# Fitting a helical minibinder to a heptose phosphatase

The starting design is a 74-residue minibinder that rests two helices against D,D-heptose 1,7-bisphosphate phosphatase from a Cloacimonadota bacterium.

Target sequence: MLKGDYARRCERKSRGITVKQRAIFLDRDGTIIKEKHYLRDYSDVELIEGAIKGLKLLKKMGFKLVIITNQSGIKRGLITEDELEMVHRKLEELLLKKGVAIDGIYFSPDLPIEISRTRKPQTGLLKKAKEELGLKFRGSYSIGDKKEDIEMGKKKGLKTILVLTGYGRENSGEIKPDFVAENLLDAALWIRKNFLKKT

Starting binder sequence: MTKEEKIEMYEGIYMATKLAILQAYFPSWDEAKKIKSEEKKRLGLHIVNKVFGFALRQAHKELERKKEEVRNAN

Backbone model:
Amino acid sequence: MLKGDYARRCERKSRGITVKQRAIFLDRDGTIIKEKHYLRDYSDVELIEGAIKGLKLLKKMGFKLVIITNQSGIKRGLITEDELEMVHRKLEELLLKKGVAIDGIYFSPDLPIEISRTRKPQTGLLKKAKEELGLKFRGSYSIGDKKEDIEMGKKKGLKTILVLTGYGRENSGEIKPDFVAENLLDAALWIRKNFLKKT
Amino acid sequence: MTKEEKIEMYEGIYMATKLAILQAYFPSWDEAKKIKSEEKKRLGLHIVNKVFGFALRQAHKELERKKEEVRNAN
């Protein structure tokens, strides 16, 4: 069987060069969907104004769209992983109906008080997404409504955008993102403007 | 059709297929939620997620297979 495997490996090696993709790493709550604290019922998923238009623009620019979300409700016993899956499937459905495909959704179940490699601002989920989706951090962005999103992004050299939806207004004075956007559409327009300046 | 146009076509077919699977997924979940026993309900909800999760993974695998086939054509 080694000779057959050898021939297949040689063929794949000659065709296997993959260009790493830039990504937008997105918080879920307060950025894409309205904050509902331990959201567990899929029928309660509600998009924030500007989210669809922003995501469409980012996808049109060639970014992979990746959600990174802290979900301590899992370890708190307030939501099950099956319920969280349905919430994310509903989010995917709502976006697909508008022609937007999310490329990955990653969550940390960890409590704020525990040592975690995956709970934002730690970067474990960024690293996992990068490896699994063939991404690069250079030229990529982190967008969120909390300081943890900005801190996480800075740790990996991402450009960082705070949105003023969700908790963003409460946090805007304490952190120094690369840009402060009214919502996800405003963030996308700023990213496009910077792309055009460099071309 | 160019390679890029073929890939875009397969991605469109995949997105439509995924949407159809999801539209069956929610009613199946809702039926499982009607189970009165909490233990049996939790199991039923988990089974629904496993079945539809498998369907979604297979649809994605088929997309990736078709894209690779296009990239390798000469």
């Amino acid at each position: 069987m080694l000779k057959g495997d050898y021939a297949r490996r040689c063929e794949r090696k000659s065709r296997g060069i993959t260009v790493k993709q830039r990504a937008i790493f997105l918080d879920r709550d307060g950025t894409i969907i309205k904050e509902k604290h331990y959201l567990r019922d899929y029928s309660d998923v509600e998009l924030i104004e500007g989210a669809i238009k922003g995501l469409k623009l980012l996808k049109k620019m060639g970014f992979k769209l990746v959600i990174i979300t802290n979900q301590s409700g899992i370890k708190r016993g307030l939501i099950t992983e099956d319920e969280l899956e349905m919430v994310h499937r509903k989010l995917e459905e709502l976006l697909l109906k508008k022609g937007v495909a999310i490329d990955g959704i990653y969550f940390s179940p960890d409590l704020p008080i525990e040592i975690s490699r995956t709970r934002k601002p730690q970067t474990g989920l960024l690293k996992k997404a990068k490896e699994e989706l063939g991404l690069k951090f250079r030229g990529s962005y982190s967008i969120g409504d909390k300081k943890e999103d900005i801190e996480m992004g800075k740790k990996k050299g991402l450009k960082t955008i705070l949105v003023l939806t969700g908790y963003g207004r409460e946090n805007s004075g304490e952190i120094k993102p690369d840009f402060v956007a009214e919502n996800l559409l405003d963030a996308a327009l700023w990213i496009r403007k910077n792309f055009l300046k460099k071309t | 059709m160019t390679k890029e146009e073929k890939i875009e076509m397969y991605e469109g077919i995949y997105m439509a297929t995924k949407l159809a699977i999801l539209q069956a997924y929610f009613p199946s979940w809702d039926e499982a939620k009607k189970i009165k026993s909490e233990e049996k309900k939790r199991l039923g909800l988990h089974i629904v997620n496993k079945v539809f999760g498998f369907a979604l993974r297979q649809a994605h695998k088929e997309l990736e297979r078709k894209k690779e086939e296009v990239r390798n054509a000469n």

The binder's first helix lies along the target's helical stretch from Asp82 to Lys97 and also reaches target Tyr42. Its second helix meets target Asp82, Glu85 and Arg89. All structures and outcomes here are predictions from a structural model, plausible but untested by experiment. Each step mutates the running best, which is initially this design.

## Along the target helix

Problem 1. Binder Lys18 forms a salt bridge with target Glu92, rests on Leu96 and sits near the like charge of Arg89. How would you rate Lys18 to Leu for binding?

Solution. Very harmful, the model predicts. The variant has no reliable placement on the target. Leucine cannot form the salt bridge, which probably matters more than any repulsion from Arg89.

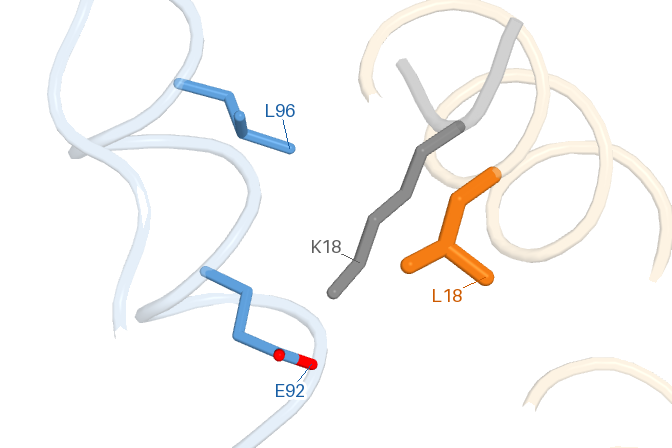
Lys18 to Leu is overlaid on the earlier pose, with the old side chain gray, the new one orange, and target Glu92 and Leu96 blue. The close-ups each come from a single predicted structure, whose polar contacts are dashed; a bond that most other predictions lack is treated as absent in the text.

Problem 2. Binder Leu19 touches target Lys97, Leu56 touches Arg89, and Phe26 lies among Tyr42, Met86, Arg89, Lys90 and Glu93. Claim: Leu19 to Pro, Phe26 to Ala and Leu56 to Phe make a better binder. Agree or disagree?

Solution. Disagree; predicted binding is far worse, and no clear pose emerges. Proline may disrupt the first helix while alanine leaves a hollow, though their effects cannot be separated.

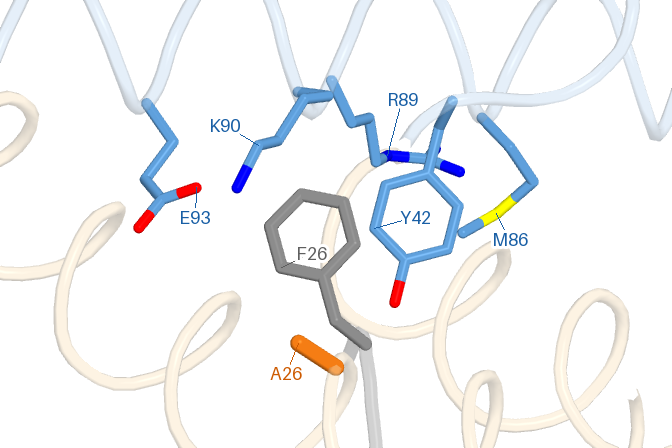
Phe26 to Ala is shown with target Tyr42, Met86, Arg89, Lys90 and Glu93.

Problem 3. Binder Leu22 lies against target Arg89, Glu92 and Glu93, a turn from Phe26 and its broad contact, while Asp30 hydrogen-bonds to target Tyr42. Should you expect Leu22 to Arg, Phe26 to Ile and Asp30 to Glu to boost binding?

Solution. No, expect a steep decline. The model cannot place this binder with confidence. One possible cause is the long, charged arginine crowding target Arg89.

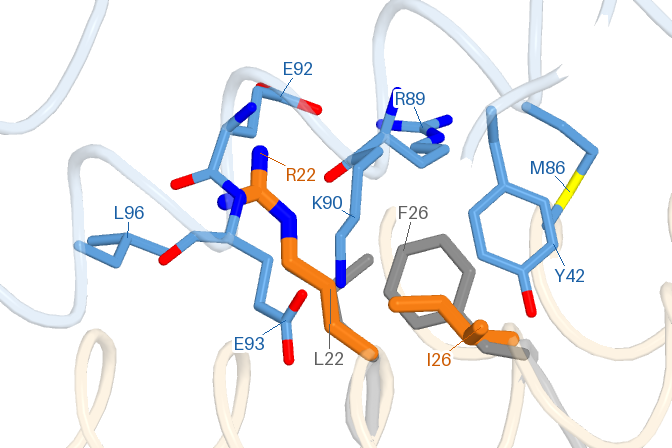
Leu22 to Arg and Phe26 to Ile are overlaid on the earlier pose near target Tyr42, Met86, Arg89 and Glu93.

Problem 4. Binder Asn49 hydrogen-bonds to the backbone and side chain of target Asp82, while Leu19 meets Lys97 and Asp30 bonds to Tyr42. How would you rate Leu19 to Phe, Asp30 to Gln and Asn49 to Ala?

Solution. Harmful to predicted binding. Phe19 adds contact with target Glu93 and Gln30 keeps the Tyr42 bond, but Ala49 merely touches Asp82. Binder Tyr25 also loses its hydrogen bond to target Glu85. The lost bonds plausibly outweigh the added packing.

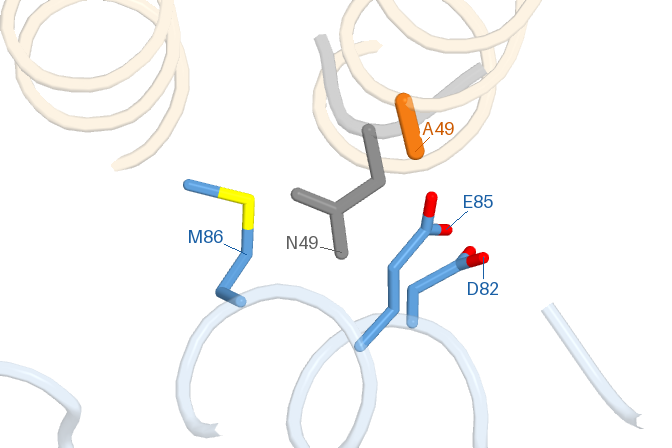
Asn49 to Ala is shown with target Asp82, Glu85 and Met86.

Problem 5. Binder Tyr25 bonds to target Glu85 and touches Met86 and Arg89; Trp29 covers Tyr42, Asp82, Glu83 and Met86; His46 hydrogen-bonds to Asp82. Claim: Tyr25 to Glu, Trp29 to Phe and His46 to Arg beat the running best. Agree or disagree?

Solution. Disagree; predicted binding is about equal, so the mutations are not kept. The pose shifts, with salt bridges from Glu25 to target Arg89 and from Arg46 to target Asp82. These may offset the smaller reach of Phe29, which touches only Tyr42 and Met86.

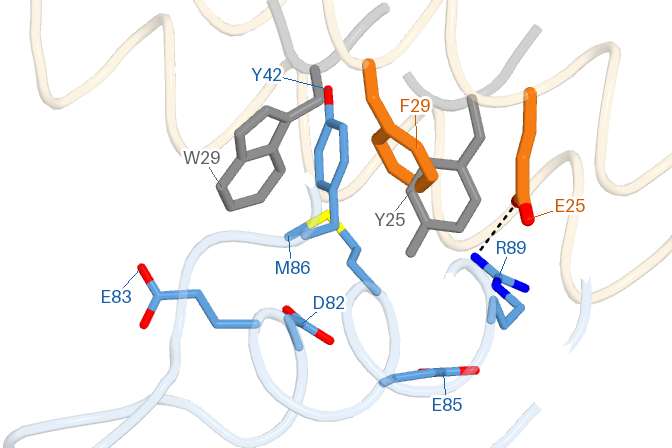
Trp29 to Phe and Tyr25 to Glu appear with target Tyr42, Asp82, Glu85, Met86 and Arg89.

Problem 6. Binder Leu19, His46 and Leu56 meet target Lys97, Asp82 and Arg89, respectively. Should you expect Leu19 to Tyr, His46 to Asn and Leu56 to Asp to strengthen binding?

Solution. No, a large drop is predicted. In a shifted pose, Tyr19 spreads over target Glu93, Leu96 and Lys97, but neither Asn46 nor Asp56 holds a contact. Loosening the second helix is a likely cost.

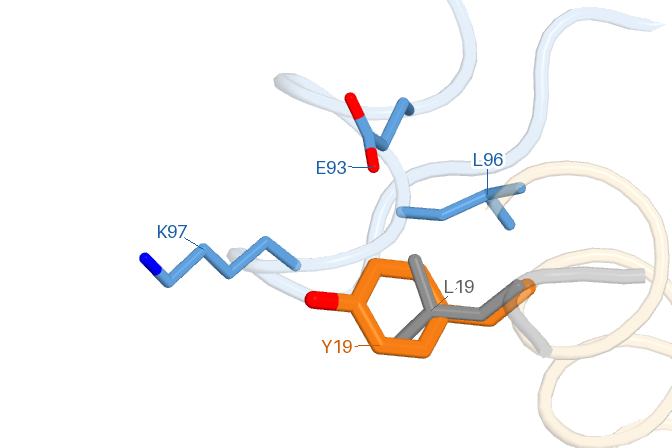
Leu19 to Tyr is shown with target Glu93, Leu96 and Lys97.

## The middle of the interface, around target Arg89 and Glu93

Problem 7. Binder Leu22, Phe26 and Leu56 all touch target Arg89, and the first two also touch Glu93. How would you rate Leu22 to Arg, Phe26 to Gln and Leu56 to Tyr?

Solution. Severely harmful in the model, which finds no dependable pose. Long charged side chains on a target offer carbon stems for nonpolar packing, and these more polar replacements probably suit that surface poorly.

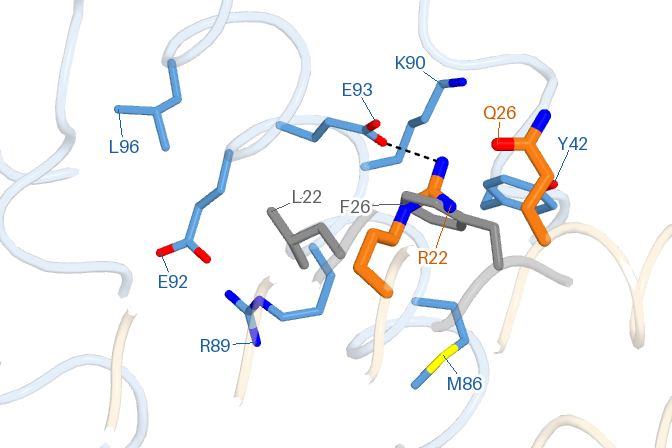
Leu22 to Arg and Phe26 to Gln appear with target Tyr42, Met86, Arg89, Glu92 and Glu93.

Problem 8. The ring of binder Phe26 contacts target Tyr42, Met86, Arg89, Lys90 and Glu93. Claim: Phe26 to Met alone gives a better binder. Agree or disagree?

Solution. Agree; it is predicted to bind better and becomes the running best. Met26 touches the same residues, so its flexible, nonpolar chain may simply fit them more comfortably. Binder Lys18 also no longer sits close to the positive charge of target Arg89.

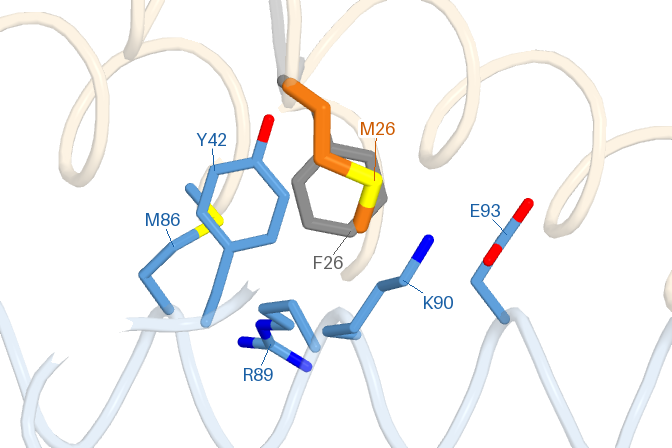
Phe26 to Met is shown with target Tyr42, Met86, Arg89, Lys90 and Glu93.

Problem 9. With Met26 in place, binder Leu22 still rests on target Arg89, Glu92 and Glu93. Should you expect Leu22 to Glu to boost binding?

Solution. No, expect a sharp decline, with no trustworthy pose. Although glutamate could pair with Arg89, it probably sacrifices nonpolar packing and is repelled by the target's glutamates.

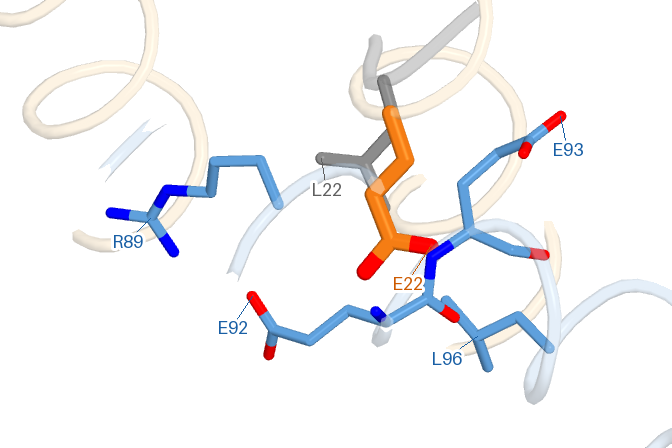
Leu22 to Glu is overlaid on the earlier pose beside target Arg89, Glu92, Glu93 and Leu96.

Problem 10. Binder Leu19 now touches target Leu96 and Lys97, while Leu22 and Leu56 share Arg89. How would you rate Leu19 to Val, Leu22 to Arg and Leu56 to His?

Solution. Very harmful to predicted binding, and the placement is again uncertain. Position 26 is unchanged this time, which adds suspicion to Arg22 without isolating it.

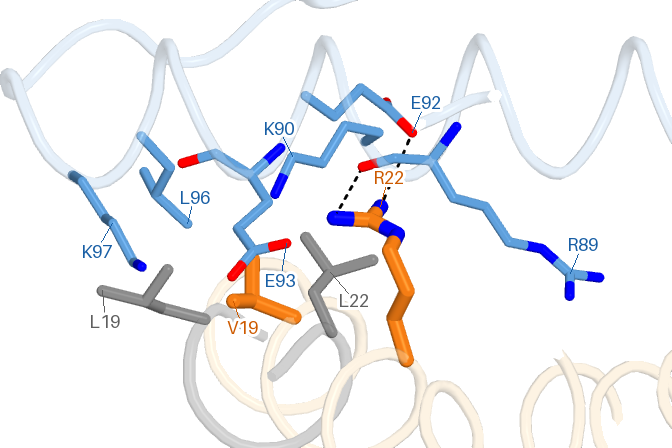
Leu22 to Arg and Leu19 to Val appear with target Arg89, Glu92, Glu93, Leu96 and Lys97.

## Target Asp82 and the interface margins

Problem 11. Binder His46 leans on target Asp82 and hydrogen-bonds to it. Claim: His46 to Asn alone improves on the running best. Agree or disagree?

Solution. Disagree; it is predicted to bind worse. Asn46 makes no lasting contact, and binder Asn49 loses its bond to the Asp82 backbone. Asparagine is probably too short to span a gap that histidine, or arginine in step 5, can cross.

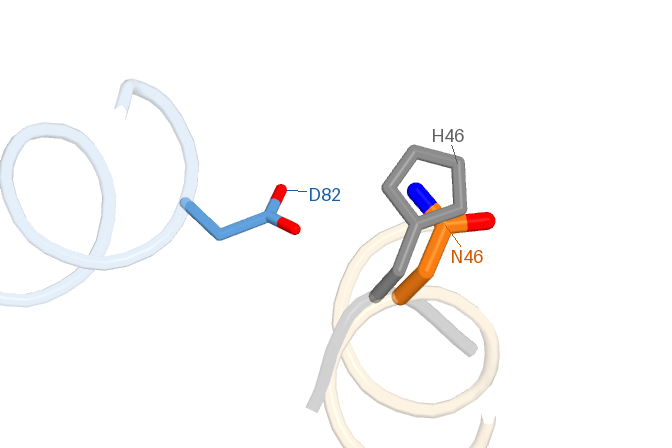
His46 to Asn is shown with target Asp82.

Problem 12. In the running best, binder Tyr25 rests on target Met86 and Arg89, while Gly12 and Ile47 have no regular target partner. Should you expect Gly12 to Gln, Tyr25 to Met and Ile47 to Leu to boost binding?

Solution. Yes, a boost is predicted, and all three join the running best. Met25 keeps both contacts, while Gln12 and Leu47 gain none. Binder Gln23 now hydrogen-bonds to target Glu93, although binder Arg71 nears the like charge of target Arg12. The new bond may help, as may the greater helix preference of glutamine and leucine, but no single mutation can take the credit.

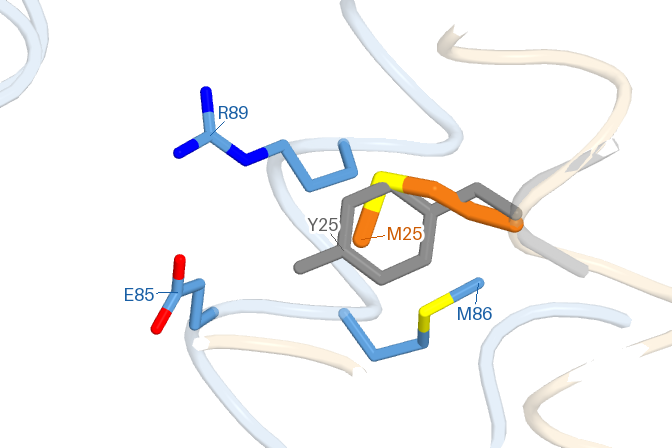
Tyr25 to Met is shown with target Glu85, Met86 and Arg89.

Problem 13. Binder His60, on the second helix, only grazes Arg8 in a target loop. How would you rate His60 to Tyr?

Solution. Neutral, by prediction, so His60 stays. Tyr60 settles against Arg8, but this peripheral contact seems to add little.

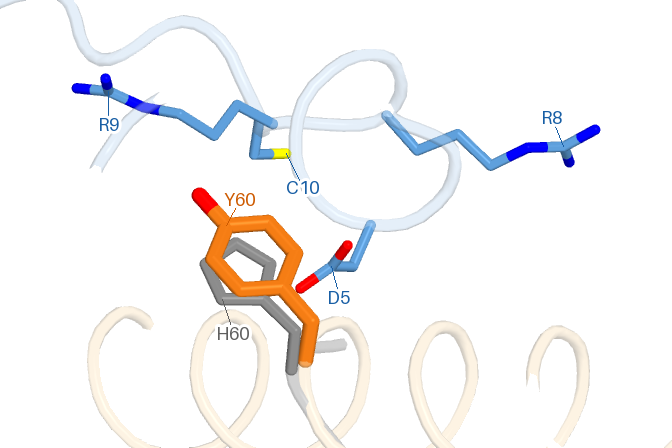
His60 to Tyr is shown with target Asp5, Arg8, Arg9 and Cys10.

## Across both binder helices

Problem 14. Binder Gln23 bonds to target Glu93, Met26 touches Tyr42, Met86, Lys90 and Glu93, and Asn49 bonds to Asp82. Claim: Gln23 to Arg, Met26 to Leu and Asn49 to His make a better binder. Agree or disagree?

Solution. Disagree; modelled binding is far worse. Arg23 forms a salt bridge with Glu93 but approaches the target's positive Lys97. Leu26 gains a backbone hydrogen bond with Tyr42 but leaves Met86. His49 bonds to target Glu85 instead of Asp82, and binder His46 lets go of Asp82 too. Losing those Asp82 bonds may explain part of the drop.

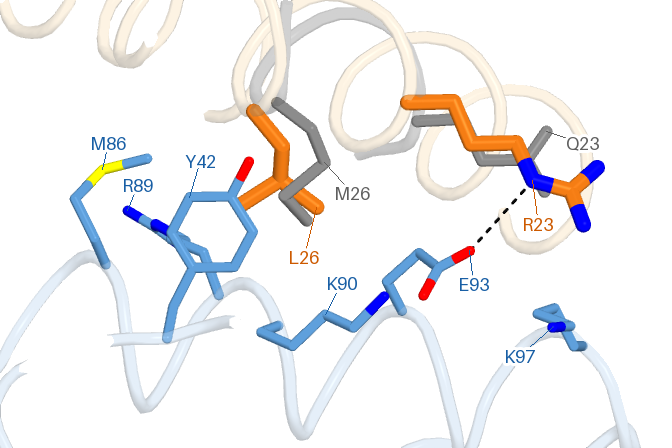
Met26 to Leu and Gln23 to Arg appear with target Tyr42, Met86, Lys90, Glu93 and Lys97.

Problem 15. Binder Leu22 remains nestled among target Arg89, Glu92 and Glu93. Should you expect Leu22 to Asp to improve binding?

Solution. No, expect a large loss, with no convincing pose. As with glutamate, the likely trouble is a charge where nonpolar packing is needed. Aspartate also tends to destabilize helices.

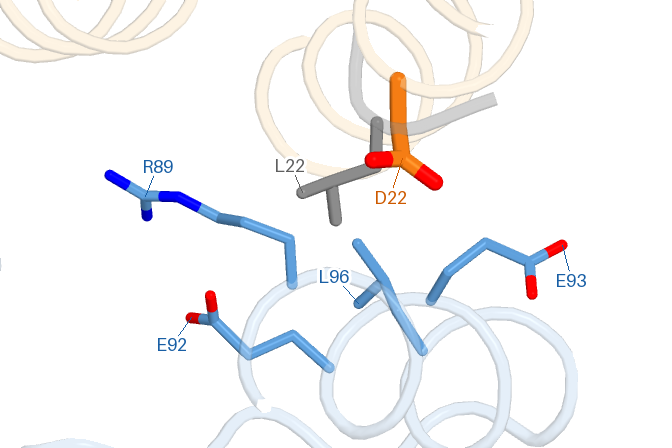
Leu22 to Asp is overlaid on the earlier pose beside target Arg89, Glu92, Glu93 and Leu96.

Problem 16. Binder Arg57, on the second helix, has no consistent contact with the target. How would you rate Arg57 to Lys?

Solution. Most likely neutral, according to the model, and it is not kept. Lys57 preserves the charge and likewise finds no partner. Binder Arg71 is no longer close to target Arg12, with no evident benefit.

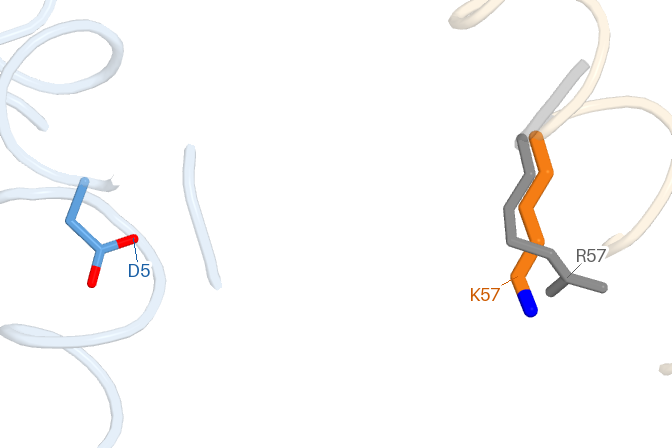
Arg57 to Lys is shown with target Asp5.

Problem 17. Binder Lys18 forms its salt bridge with target Glu92, while Asp30 and Asn49 hydrogen-bond to target Tyr42 and Asp82. Claim: Lys18 to Tyr, Asp30 to Arg and Asn49 to Leu beat the running best. Agree or disagree?

Solution. Disagree; weaker binding is predicted. Tyr18 replaces the salt bridge with a hydrogen bond, Arg30 bonds to Tyr42 but no longer packs against it, and Leu49 touches Asp82 and Glu85 without bonding. Weaker polar pairing is a plausible shared cause.

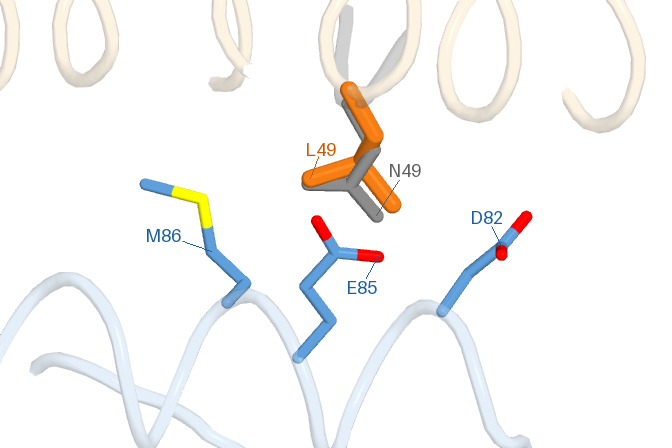
Asn49 to Leu is shown with target Asp82, Glu85 and Met86.

## The interface as a whole

The overall best is the design from step 12, carrying Gly12 to Gln, Tyr25 to Met, Phe26 to Met and Ile47 to Leu. Its interface is modelled with confidence, and it is predicted to bind far better than the start.

Final binder sequence: MTKEEKIEMYEQIYMATKLAILQAMMPSWDEAKKIKSEEKKRLGLHLVNKVFGFALRQAHKELERKKEEVRNAN

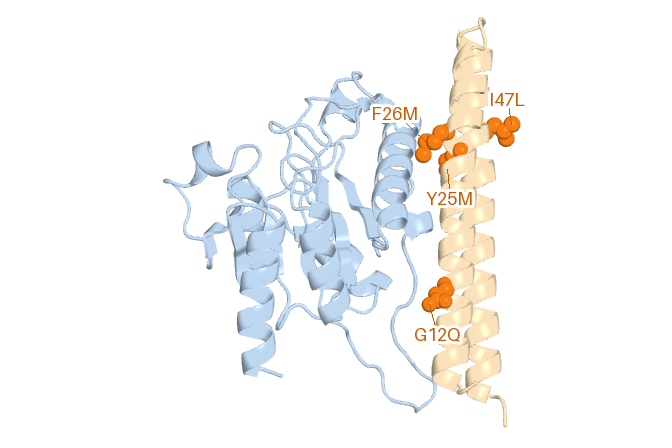
The final complex shows the target in pale blue and the binder in pale orange, with side chains that differ from the start as orange spheres.

The predictions favor a nonpolar strip on the binder's first helix: Leu22 against target Arg89, Glu92 and Glu93, flexible methionine at 26, and Met25 and Trp29 around target Met86. Binder Met15 and Leu19 extend the strip to target Leu96, and Leu56 meets Arg89 from the second helix.

Around that strip, they favor polar side chains with the reach to meet their target partners: positive Lys18 for Glu92, His46 and Asn49 for Asp82, Gln23 for Glu93, and Asp30 for Tyr42. Of these, only Lys18 and His46 are tested singly.

The predictions argue against charge at 22, leucine at 18 and shortening 46 to asparagine. Combined mutations also caution against giving up Asn49's hydrogen bonds or putting a small or polar residue at 26. Extra contact with target Arg8 appears to offer little.